A single leucine on a helix of ribosome-binding factor A lies beneath both of the helices that an 87-residue minibinder lays against this target, a protein from a gammaproteobacterium.

Target sequence: MSREYPRKLRVAAELQRVANELLAHDINDPRLAGVRISAVELSGDLSIARLYFNTLDPDDDPEPIETAFERASGFFRSRLGRAVQLRRVPELSFIQDLGPRRGFELTHLIDELVEDEQSAEDEDRAEEQ

Starting binder: MEEELKEKFLDYVRENAKGGVLTEKRLAKIGKKAKKKLTDEVMKKINEDDDDDDDDEEDRKAIELYIENMIEMLLWLFRAKKRKRAQ

The predicted pose of the binder on its target:
Amino acid sequence: MSREYPRKLRVAAELQRVANELLAHDINDPRLAGVRISAVELSGDLSIARLYFNTLDPDDDPEPIETAFERASGFFRSRLGRAVQLRRVPELSFIQDLGPRRGFELTHLIDELVEDEQSAEDEDRAEEQ
Amino acid sequence: MEEELKEKFLDYVRENAKGGVLTEKRLAKIGKKAKKKLTDEVMKKINEDDDDDDDDEEDRKAIELYIENMIEMLLWLFRAKKRKRAQ
């Protein structure tokens, strides 16, 4: 029953890994320097892949980032197609990850863990004032 | 499954990161332990109704890669947040 599920998981995970390697090593566009893919959703027939991107600063304007992805879309599709070894490469869509259930939860966890360290330091600095 | 796996991963990291100084090395170690534990759990569930073991290596690698992507994302965020705090 679960064989199709691991295959979709494999494809989605491989797309994410390779896309992030490309963003880290092969993309020179400064608009994408602080951007990583936080989640990939595949359609049921594997014809569409939605790549959700996350920025280090959530207040960054997404429009230059979206324009940069649009201009690089052919490059991404060509390189991802080689990596996943599918009969057909999915159409790629790049979407900003603003949802609390995707990459946002990872950001929230890190913020939470860093905040706990700051609270401990603040307690050491607490004064009579 | 993917949502459940993500939730378990985040819970594991949250519970194991408490109570001490969190470093990049410690976060990476926590992530590796979560990967092994959760991958074993998912593989056990997949195999409950299926005696065919031919695909286990590929299935395991896929699950591990999914979790590795989350680890790498956590580390990327952690490094960025620590750099900002140090400035």
């Amino acid at each position: 029953m679960s064989r199709e599920y691991p295959r979709k998981l494999r494809v989605a995970a491989e797309l994410q890994r390779v896309a992030n390697e490309l963003l880290a090593h092969d993309i020179n566009d400064p608009r994408l320097a602080g951007v990583r893919i936080s989640a990939v959703e595949l359609s049921g027939d594997l014809s569409i892949a939605r790549l959700y991107f996350n920025t280090l600063d959530p207040d960054d304007d997404p429009e230059p980032i979206e324009t940069a992805f649009e201009r690089a879309s052919g490059f991404f599709r060509s390189r991802l197609g080689r990596a996943v070894q599918l009969r057909r490469v999915p159409e790629l869509s790049f979407i900003q990850d603003l949802g609390p259930r995707r990459g946002f939860e990872l950001t929230h966890l890190i913020d939470e863990l860093v905040e706990d360290e700051q609270s401990a330091e603040d307690e050491d600095r607490a004064e009579e004032q | 499954m993917e949502e459940e796996l993500k939730e378990k991963f985040l819970d594991y990291v949250r519970e194991n990161a408490k109570g001490g100084v969190l470093t990049e090395k410690r976060l990476a170690k926590i992530g590796k332990k979560a990967k092994k534990k959760l991958t074993d759990e998912v593989m056990k569930k997949i195999n409950e109704d299926d005696d065919d073991d031919d695909d286990d290596e590929e299935d395991r690698k896929a699950i591990e890669l999914y979790i590795e992507n989350m680890i790498e994302m956590l580390l990327w965020l952690f490094r960025a947040k620590k750099r900002k705090r140090a400035q």

That leucine is Leu106, and with Leu109, Ile110 and Leu113 it forms a hydrophobic strip on the target. The binder's long third helix also crosses the target's strands around Arg36 and its helix carrying Ala13, ending up with an acidic stretch beside the target's Arg3. All structures and binding effects here are computed, not measured, and may be mistaken. Each step mutates the incumbent, the best design so far, and is compared with it.

## Step 1: M73F/K81R

Predicted binding is unchanged. In the binder's third helix, Phe73 covers the same target residues as methionine: Arg36, Ser38, Asn54 and Leu106. Arg81 keeps lysine's contact with the target's Ile110 and its salt bridge to Asp111, and adds a hydrogen bond to the Leu56 backbone. Both swaps preserve the original chemistry, and the starting design remains the incumbent.

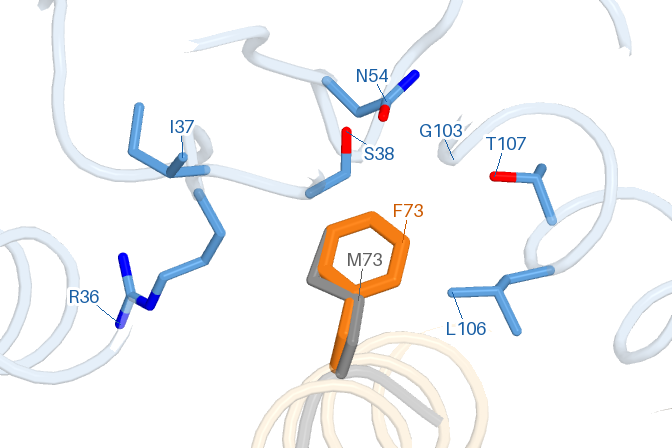
M73F beside the target's Arg36, Ser38, Asn54 and Leu106, with the old side chain in gray, the new one in orange and target residues in blue. Throughout, dashed lines are the polar contacts of just the one model drawn; the text follows the consensus of the predictions, so the two can differ.

## Step 2: V21K/D56Y

This pair scores level with the incumbent and is set aside. Binder loop position 21 only grazes the target's Glu117, whether as valine or lysine, so no salt bridge results. Binder Asp56 brushes the target's Arg3, while tyrosine there finds no lasting partner. Both positions appear peripheral.

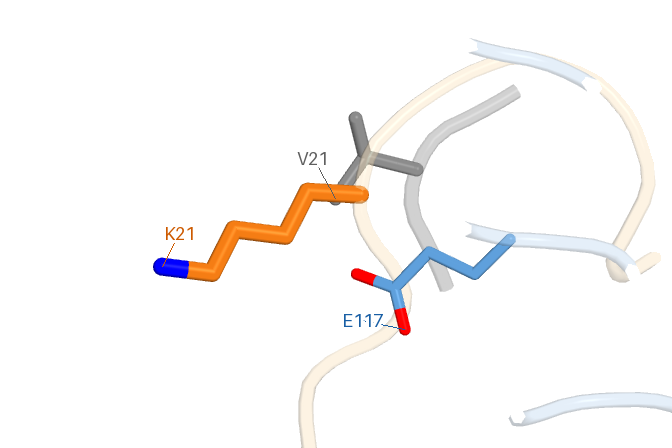
V21K near the target's Glu117.

## Step 3: M73F/L74V

Computed binding holds steady, and the incumbent stays. Binder Phe73 retains methionine's contacts and also reaches the target's Gly103. Next door, the shorter Val74 still rests on the target's Leu106 and Ile110 but lets go of Leu109. The strip seems to tolerate a modest redistribution of hydrophobic bulk.

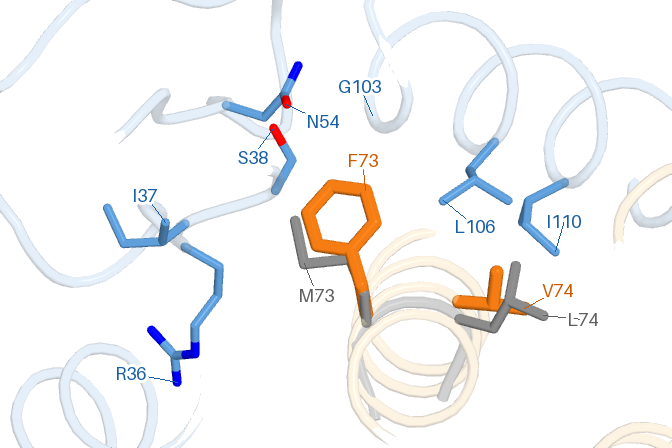
M73F and L74V among the target's Arg36, Gly103, Leu106 and Ile110.

## Step 4: L65Y/A80S

The variant scores below the incumbent and is dropped. Binder Tyr65 keeps leucine's contacts with the target's Ala13, Glu14 and Arg17, even hydrogen-bonding to the last two, and Ser80 lies against the target's Leu56 as alanine did. Farther along, however, binder Trp76 slips off the target's Gly34 and Val35. The larger ring may shift the helix, or serine may suit a hydrophobic neighbor poorly.

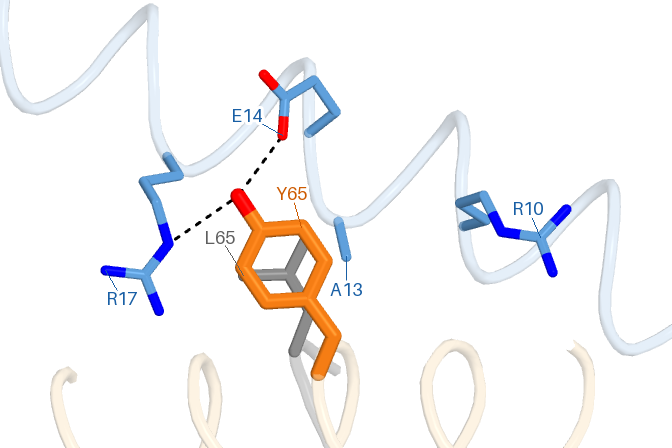
L65Y facing the target's Ala13, Glu14 and Arg17.

## Step 5: L65I/K82M

The pair makes no real difference in silico and is not kept. Binder Ile65, the same size as leucine, covers the same target trio of Ala13, Glu14 and Arg17. Near the end of the third helix, Lys82 had only skimmed the target's Glu117, whereas methionine settles against Val114.

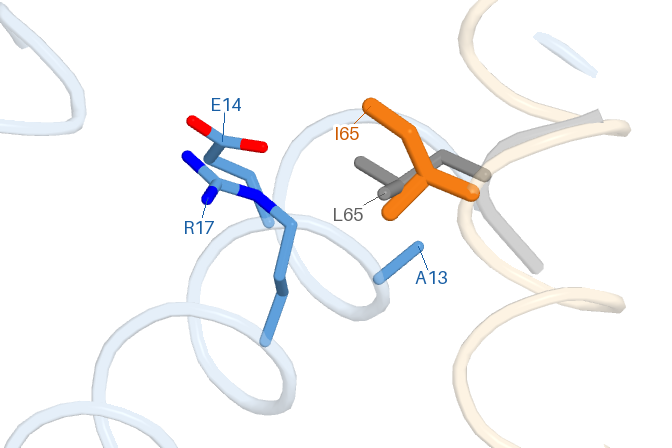
L65I against the target's Ala13, Glu14 and Arg17.

## Step 6: D54E/K81R

Predicted binding stays where it was, as does the incumbent. Neither acid at binder position 54 engages the target steadily. Arg81 reproduces lysine's contacts with the target's Ile110 and Asp111, this time without the backbone hydrogen bond. Either long basic side chain can supply carbon for the isoleucine and a charge for the aspartate.

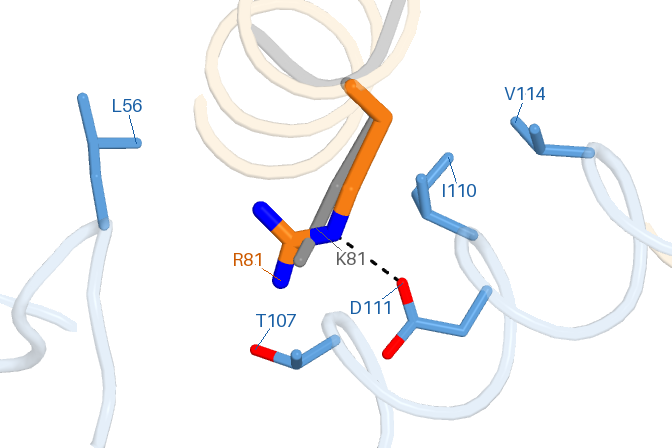
K81R beside the target's Ile110 and Asp111.

## Step 7: D50N/Y66H

These mutations are expected neither to help nor to hurt, and are left behind. Neutralizing Asp50 in the binder's loop removes its salt bridge to the target's Arg3, which other binder aspartates also attend. His66 leans on the target's Leu9 as tyrosine did. Neither that salt bridge nor the tyrosine itself looks essential.

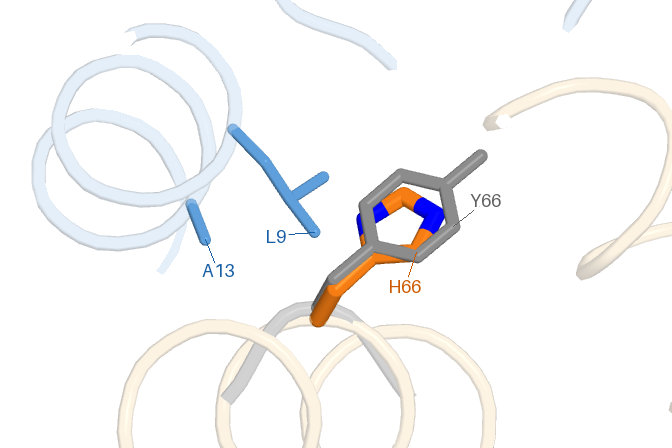
Y66H near the target's Leu9 and Ala13.

## Step 8: A17F/L65A

Computed binding goes down, so the incumbent stands. In the binder's first helix, Phe17 touches the target's Leu113 as alanine did, gaining no new partner. Ala65 gives up the target's Glu14 and Arg17 and hardly reaches Ala13. That lost packing is a plausible cause, though the bulky phenylalanine could contribute, and binder Phe78 also leaves the target's Ile110.

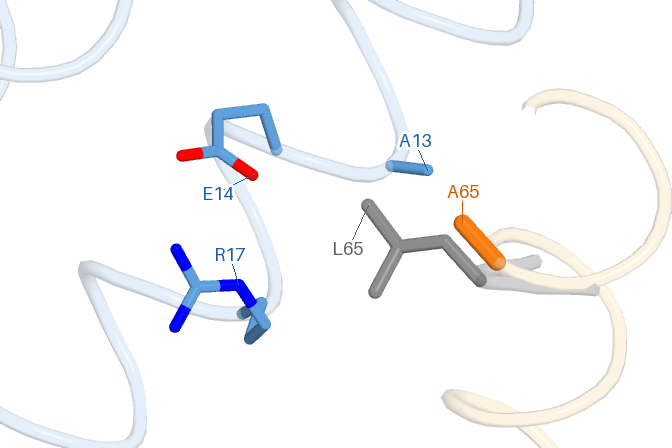
L65A opposite the target's Ala13, Glu14 and Arg17.

## Step 9: L65V/M70L

The design scores about the same as the incumbent and does not replace it. Binder Val65 loses the target's Glu14 but holds Ala13 and Arg17. Leu70 makes firm contact with the target's Leu106, which methionine merely brushed. Valine may be large enough at 65, or a small loss and a small gain may cancel.

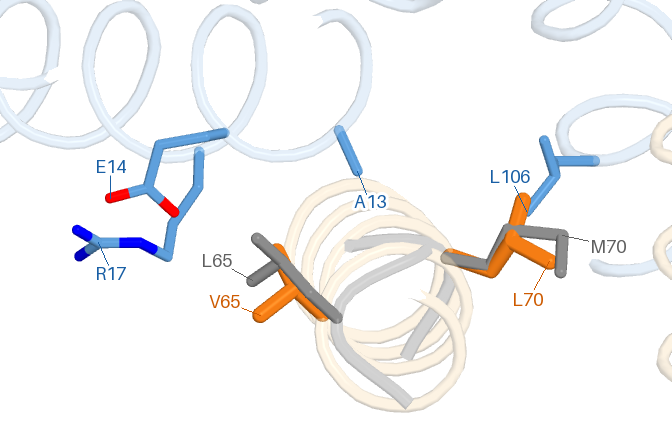
L65V and M70L with the target's Ala13, Glu14, Arg17 and Leu106.

## Step 10: M1N/L10I

No change in binding is predicted, and neither mutation is retained. Asparagine at the binder's first position largely abandons methionine's contact with the target's Tyr5. Binder Ile10 fills leucine's place against the target's Glu105, Leu106 and Leu109, suggesting that this spot accepts either branching pattern.

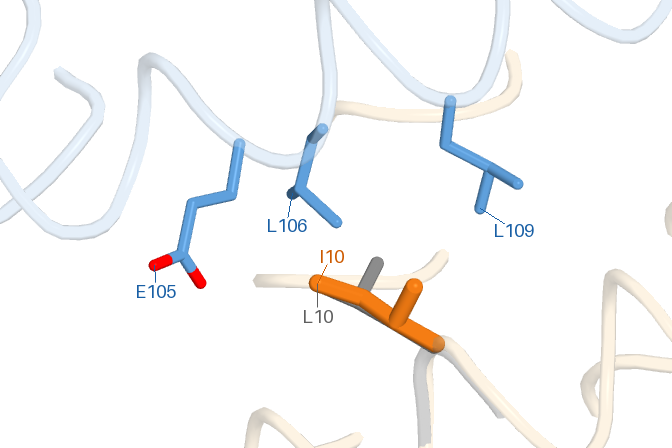
L10I against the target's Glu105, Leu106 and Leu109.

## Step 11: Y66I/K82M

This variant outperforms the incumbent in silico and takes its place. Binder Ile66 meets the target's Leu9 as tyrosine did, but with a compact, wholly nonpolar side chain. Met82 trades lysine's glancing approach to the target's Glu117 for packing on Val114. Binder Glu58 also gains a salt bridge to the target's Arg10, while a few other contacts lapse. K82M brought no gain alongside L65I, which hints at a role for Ile66, but neither mutation is tested alone.

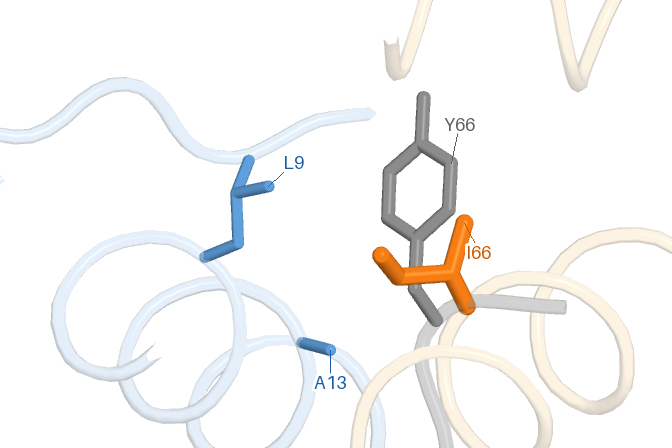
Y66I near the target's Leu9 and Ala13.

## Step 12: M73F/K81R

On the new incumbent, this pair again leaves predicted binding unchanged and is not adopted. Binder Phe73 adds the target's Ile37 and Asn54 to methionine's contacts. Arg81 keeps the target's Ile110 and Asp111 and hydrogen-bonds to the Leu56 backbone, but both it and binder Met82 lose the target's Val114. The gains and losses may offset each other.

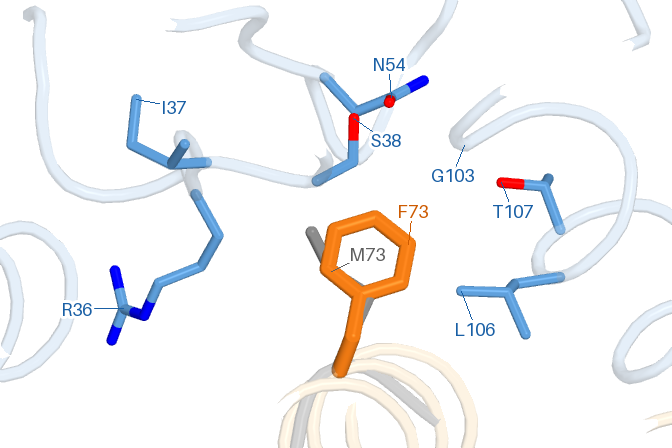
M73F among the target's Arg36, Ile37, Ser38, Asn54 and Leu106.

## Step 13: L65A/R85T

The pair is expected to hurt and is discarded. Binder Ala65 once more falls short of the target's Glu14 and Arg17, only grazing Ala13. At the binder's C-terminal end, Thr85 cannot form arginine's salt bridge to the target's Glu117. Either loss could matter, although alanine at 65 has now accompanied a decline with different partners.

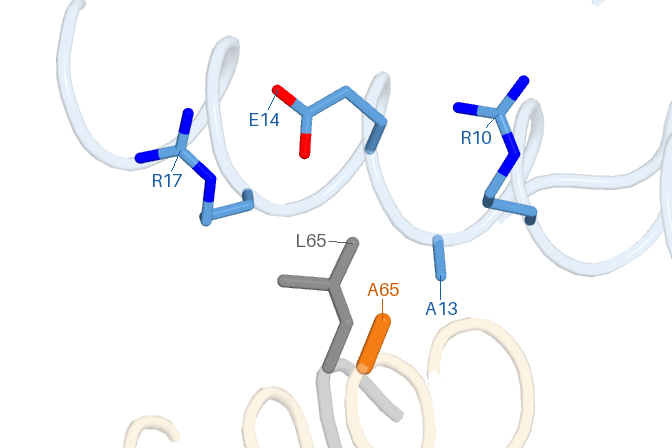
L65A opposite the target's Arg10, Ala13, Glu14 and Arg17.

## Step 14: A62S/N69H

Computed binding falls sharply, and the incumbent is kept. Binder Ala62 had nestled against the target's Arg10, while Asn69 hydrogen-bonded to the backbone of the target's Ala13 and lay against Gln16 and Arg17. The variant cannot be placed on the target reliably, so its contacts are unknown. One inference is that the helices meet too closely here for an added hydroxyl or a ring.

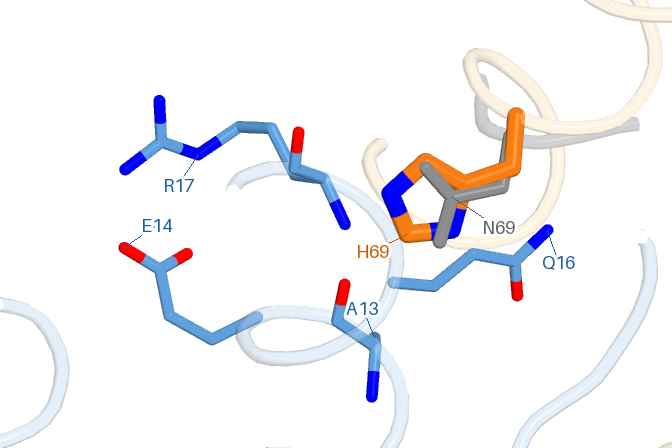
N69H with the target's Ala13, Glu14, Gln16 and Arg17.

## Step 15: W76D/M82D

The variant scores far below the incumbent and is rejected. Binder Trp76 had spread across the target's Gly34, Val35, Arg36 and Leu56. Aspartate keeps only Arg36, albeit with a salt bridge. Binder Asp82 loses the target's Val114 and finds nothing in exchange. An exposed ion pair probably cannot repay the loss of so much buried nonpolar surface.

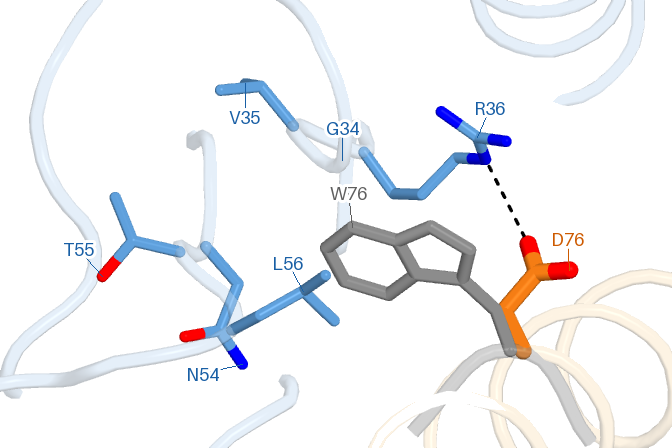
W76D beside the target's Gly34, Val35, Arg36 and Leu56.

## Step 16: F9V/M73K

Predicted binding is greatly reduced, and the pair is dropped. In the binder's first helix, Val9 loses phenylalanine's light touch on the target's Leu106. Lys73 keeps Leu106 and hydrogen-bonds to the target's Asn54, but withdraws from Arg36 and Ser38. A positive charge between a leucine and an arginine is probably costly, though shrinking Phe9 could also loosen the binder's own core.

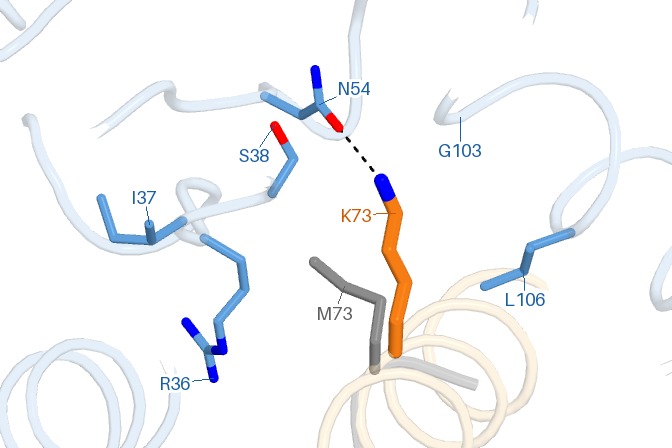
M73K among the target's Arg36, Ser38, Asn54 and Leu106.

## Step 17: D50N/D59A

Computed binding goes up, and this design becomes the incumbent. Binder Asn50 gives up aspartate's contact with the target's Met1. Ala59 loses a salt bridge to the target's Arg3 and only skims Pro6, so the direct contacts do not explain the gain. Nearby, though, binder Glu58 and Lys61 now pack against the target's Arg10, and Ala62 reaches Leu9. Thinning a crowded run of acids, and adding helix-friendly alanine, may seat this stretch better. Neither mutation can be credited alone.

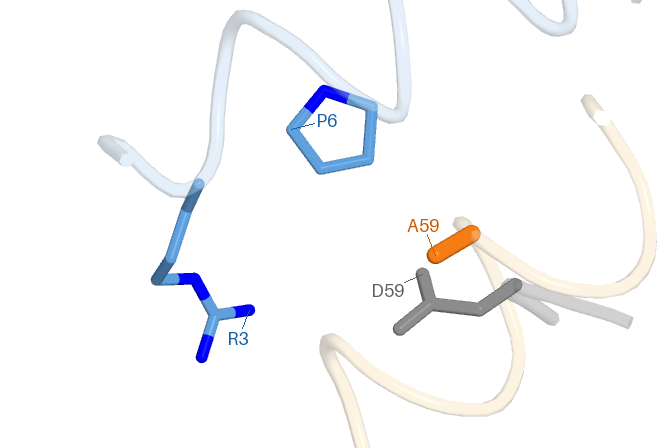
D59A near the target's Arg3 and Pro6.

## Step 18: E58I/L65Y

The pair underperforms badly in silico and is not carried forward. Binder Glu58 had lain along the target's Arg7 and Arg10, forming a salt bridge with the latter. Isoleucine touches Pro6 and Arg7 but abandons Arg10. Binder Tyr65 reaches that arginine while keeping the target's Ala13 and Glu14. The lost charge pairing and an oversized ring are both plausible causes, since tyrosine here also accompanied the decline in step 4.

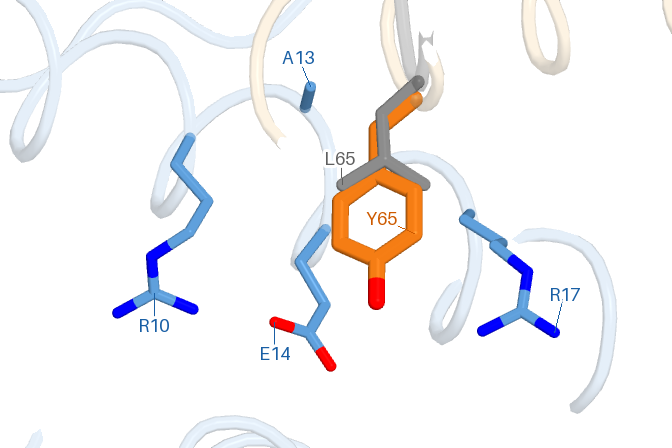
L65Y facing the target's Arg10, Ala13, Glu14 and Arg17.

## Step 19: M1F/W76F

Predicted binding is reduced, leaving the incumbent in place. Binder Phe1 rests on the target's Leu9, which methionine only brushed. Phe76 retains the target's Gly34, Arg36 and Leu56 but loses Val35, and binder Asp55 loses its salt bridge to the target's Arg3. As with aspartate at 76, the likely problem is incomplete coverage of the surface that tryptophan spans.

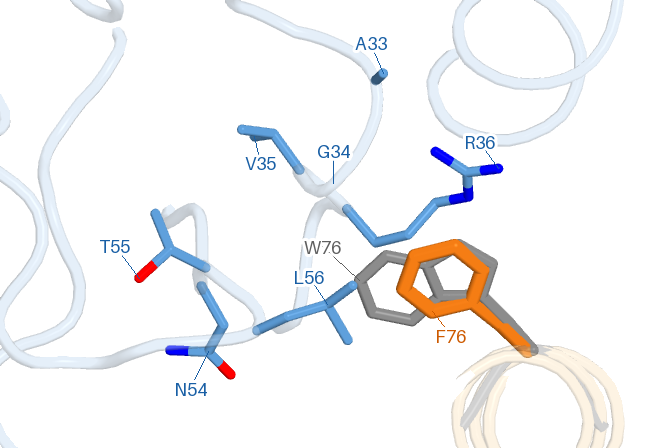
W76F over the target's Gly34, Val35, Arg36 and Leu56.

## The resulting design

The best design is that of step 17, carrying D50N/D59A/Y66I/K82M. It scores far above the starting binder, and its interface is modelled with confidence.

Final binder: MEEELKEKFLDYVRENAKGGVLTEKRLAKIGKKAKKKLTDEVMKKINEDNDDDDDDEEARKAIELIIENMIEMLLWLFRAKMRKRAQ

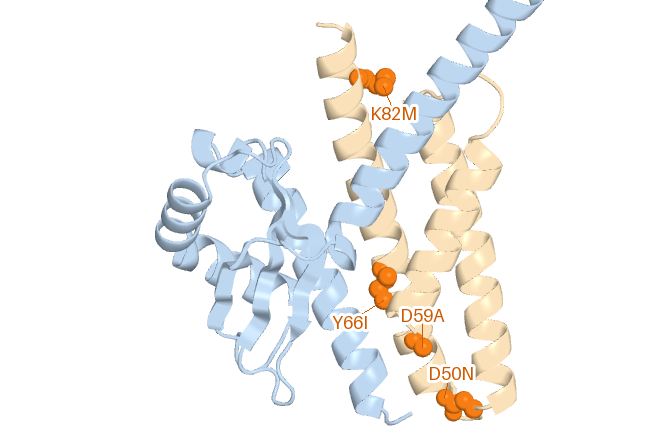
The whole final complex, with the target in pale blue, the binder in pale orange and side chains that differ from the start as orange spheres.

## What this target wants

Every mutation was made as part of a pair, so preferences at single positions are inferences. The predictions favor nonpolar cover for the target's strip from Leu106 to Val114, supplied by binder Leu10, Val13, Ala17, Leu22, Leu74, Leu77, Phe78 and Met82. Over the target's strands, they favor tryptophan at binder position 76 and methionine or phenylalanine at 73.

Against the target's helix from Leu9 to Arg17, they favor a close fit from the binder: alanine at 62, a medium aliphatic side chain at 65, isoleucine at 66 and asparagine at 69, with its backbone hydrogen bond. Around the rim, the favored design pairs binder Glu58 with the target's Arg10, a basic residue at 81 with Asp111, and Arg85 with Glu117. Binder Asp52 and Asp55 serve the target's Arg3, while positions 50 and 59 can be neutral.

The predictions argue against a charge at binder position 73, 76 or 82, a smaller ring at 76, alanine or tyrosine at 65, a nonpolar replacement for Glu58, and enlarging 62 and 69 together. In these models, a new hydrogen bond or salt bridge is no substitute for well-fitted packing.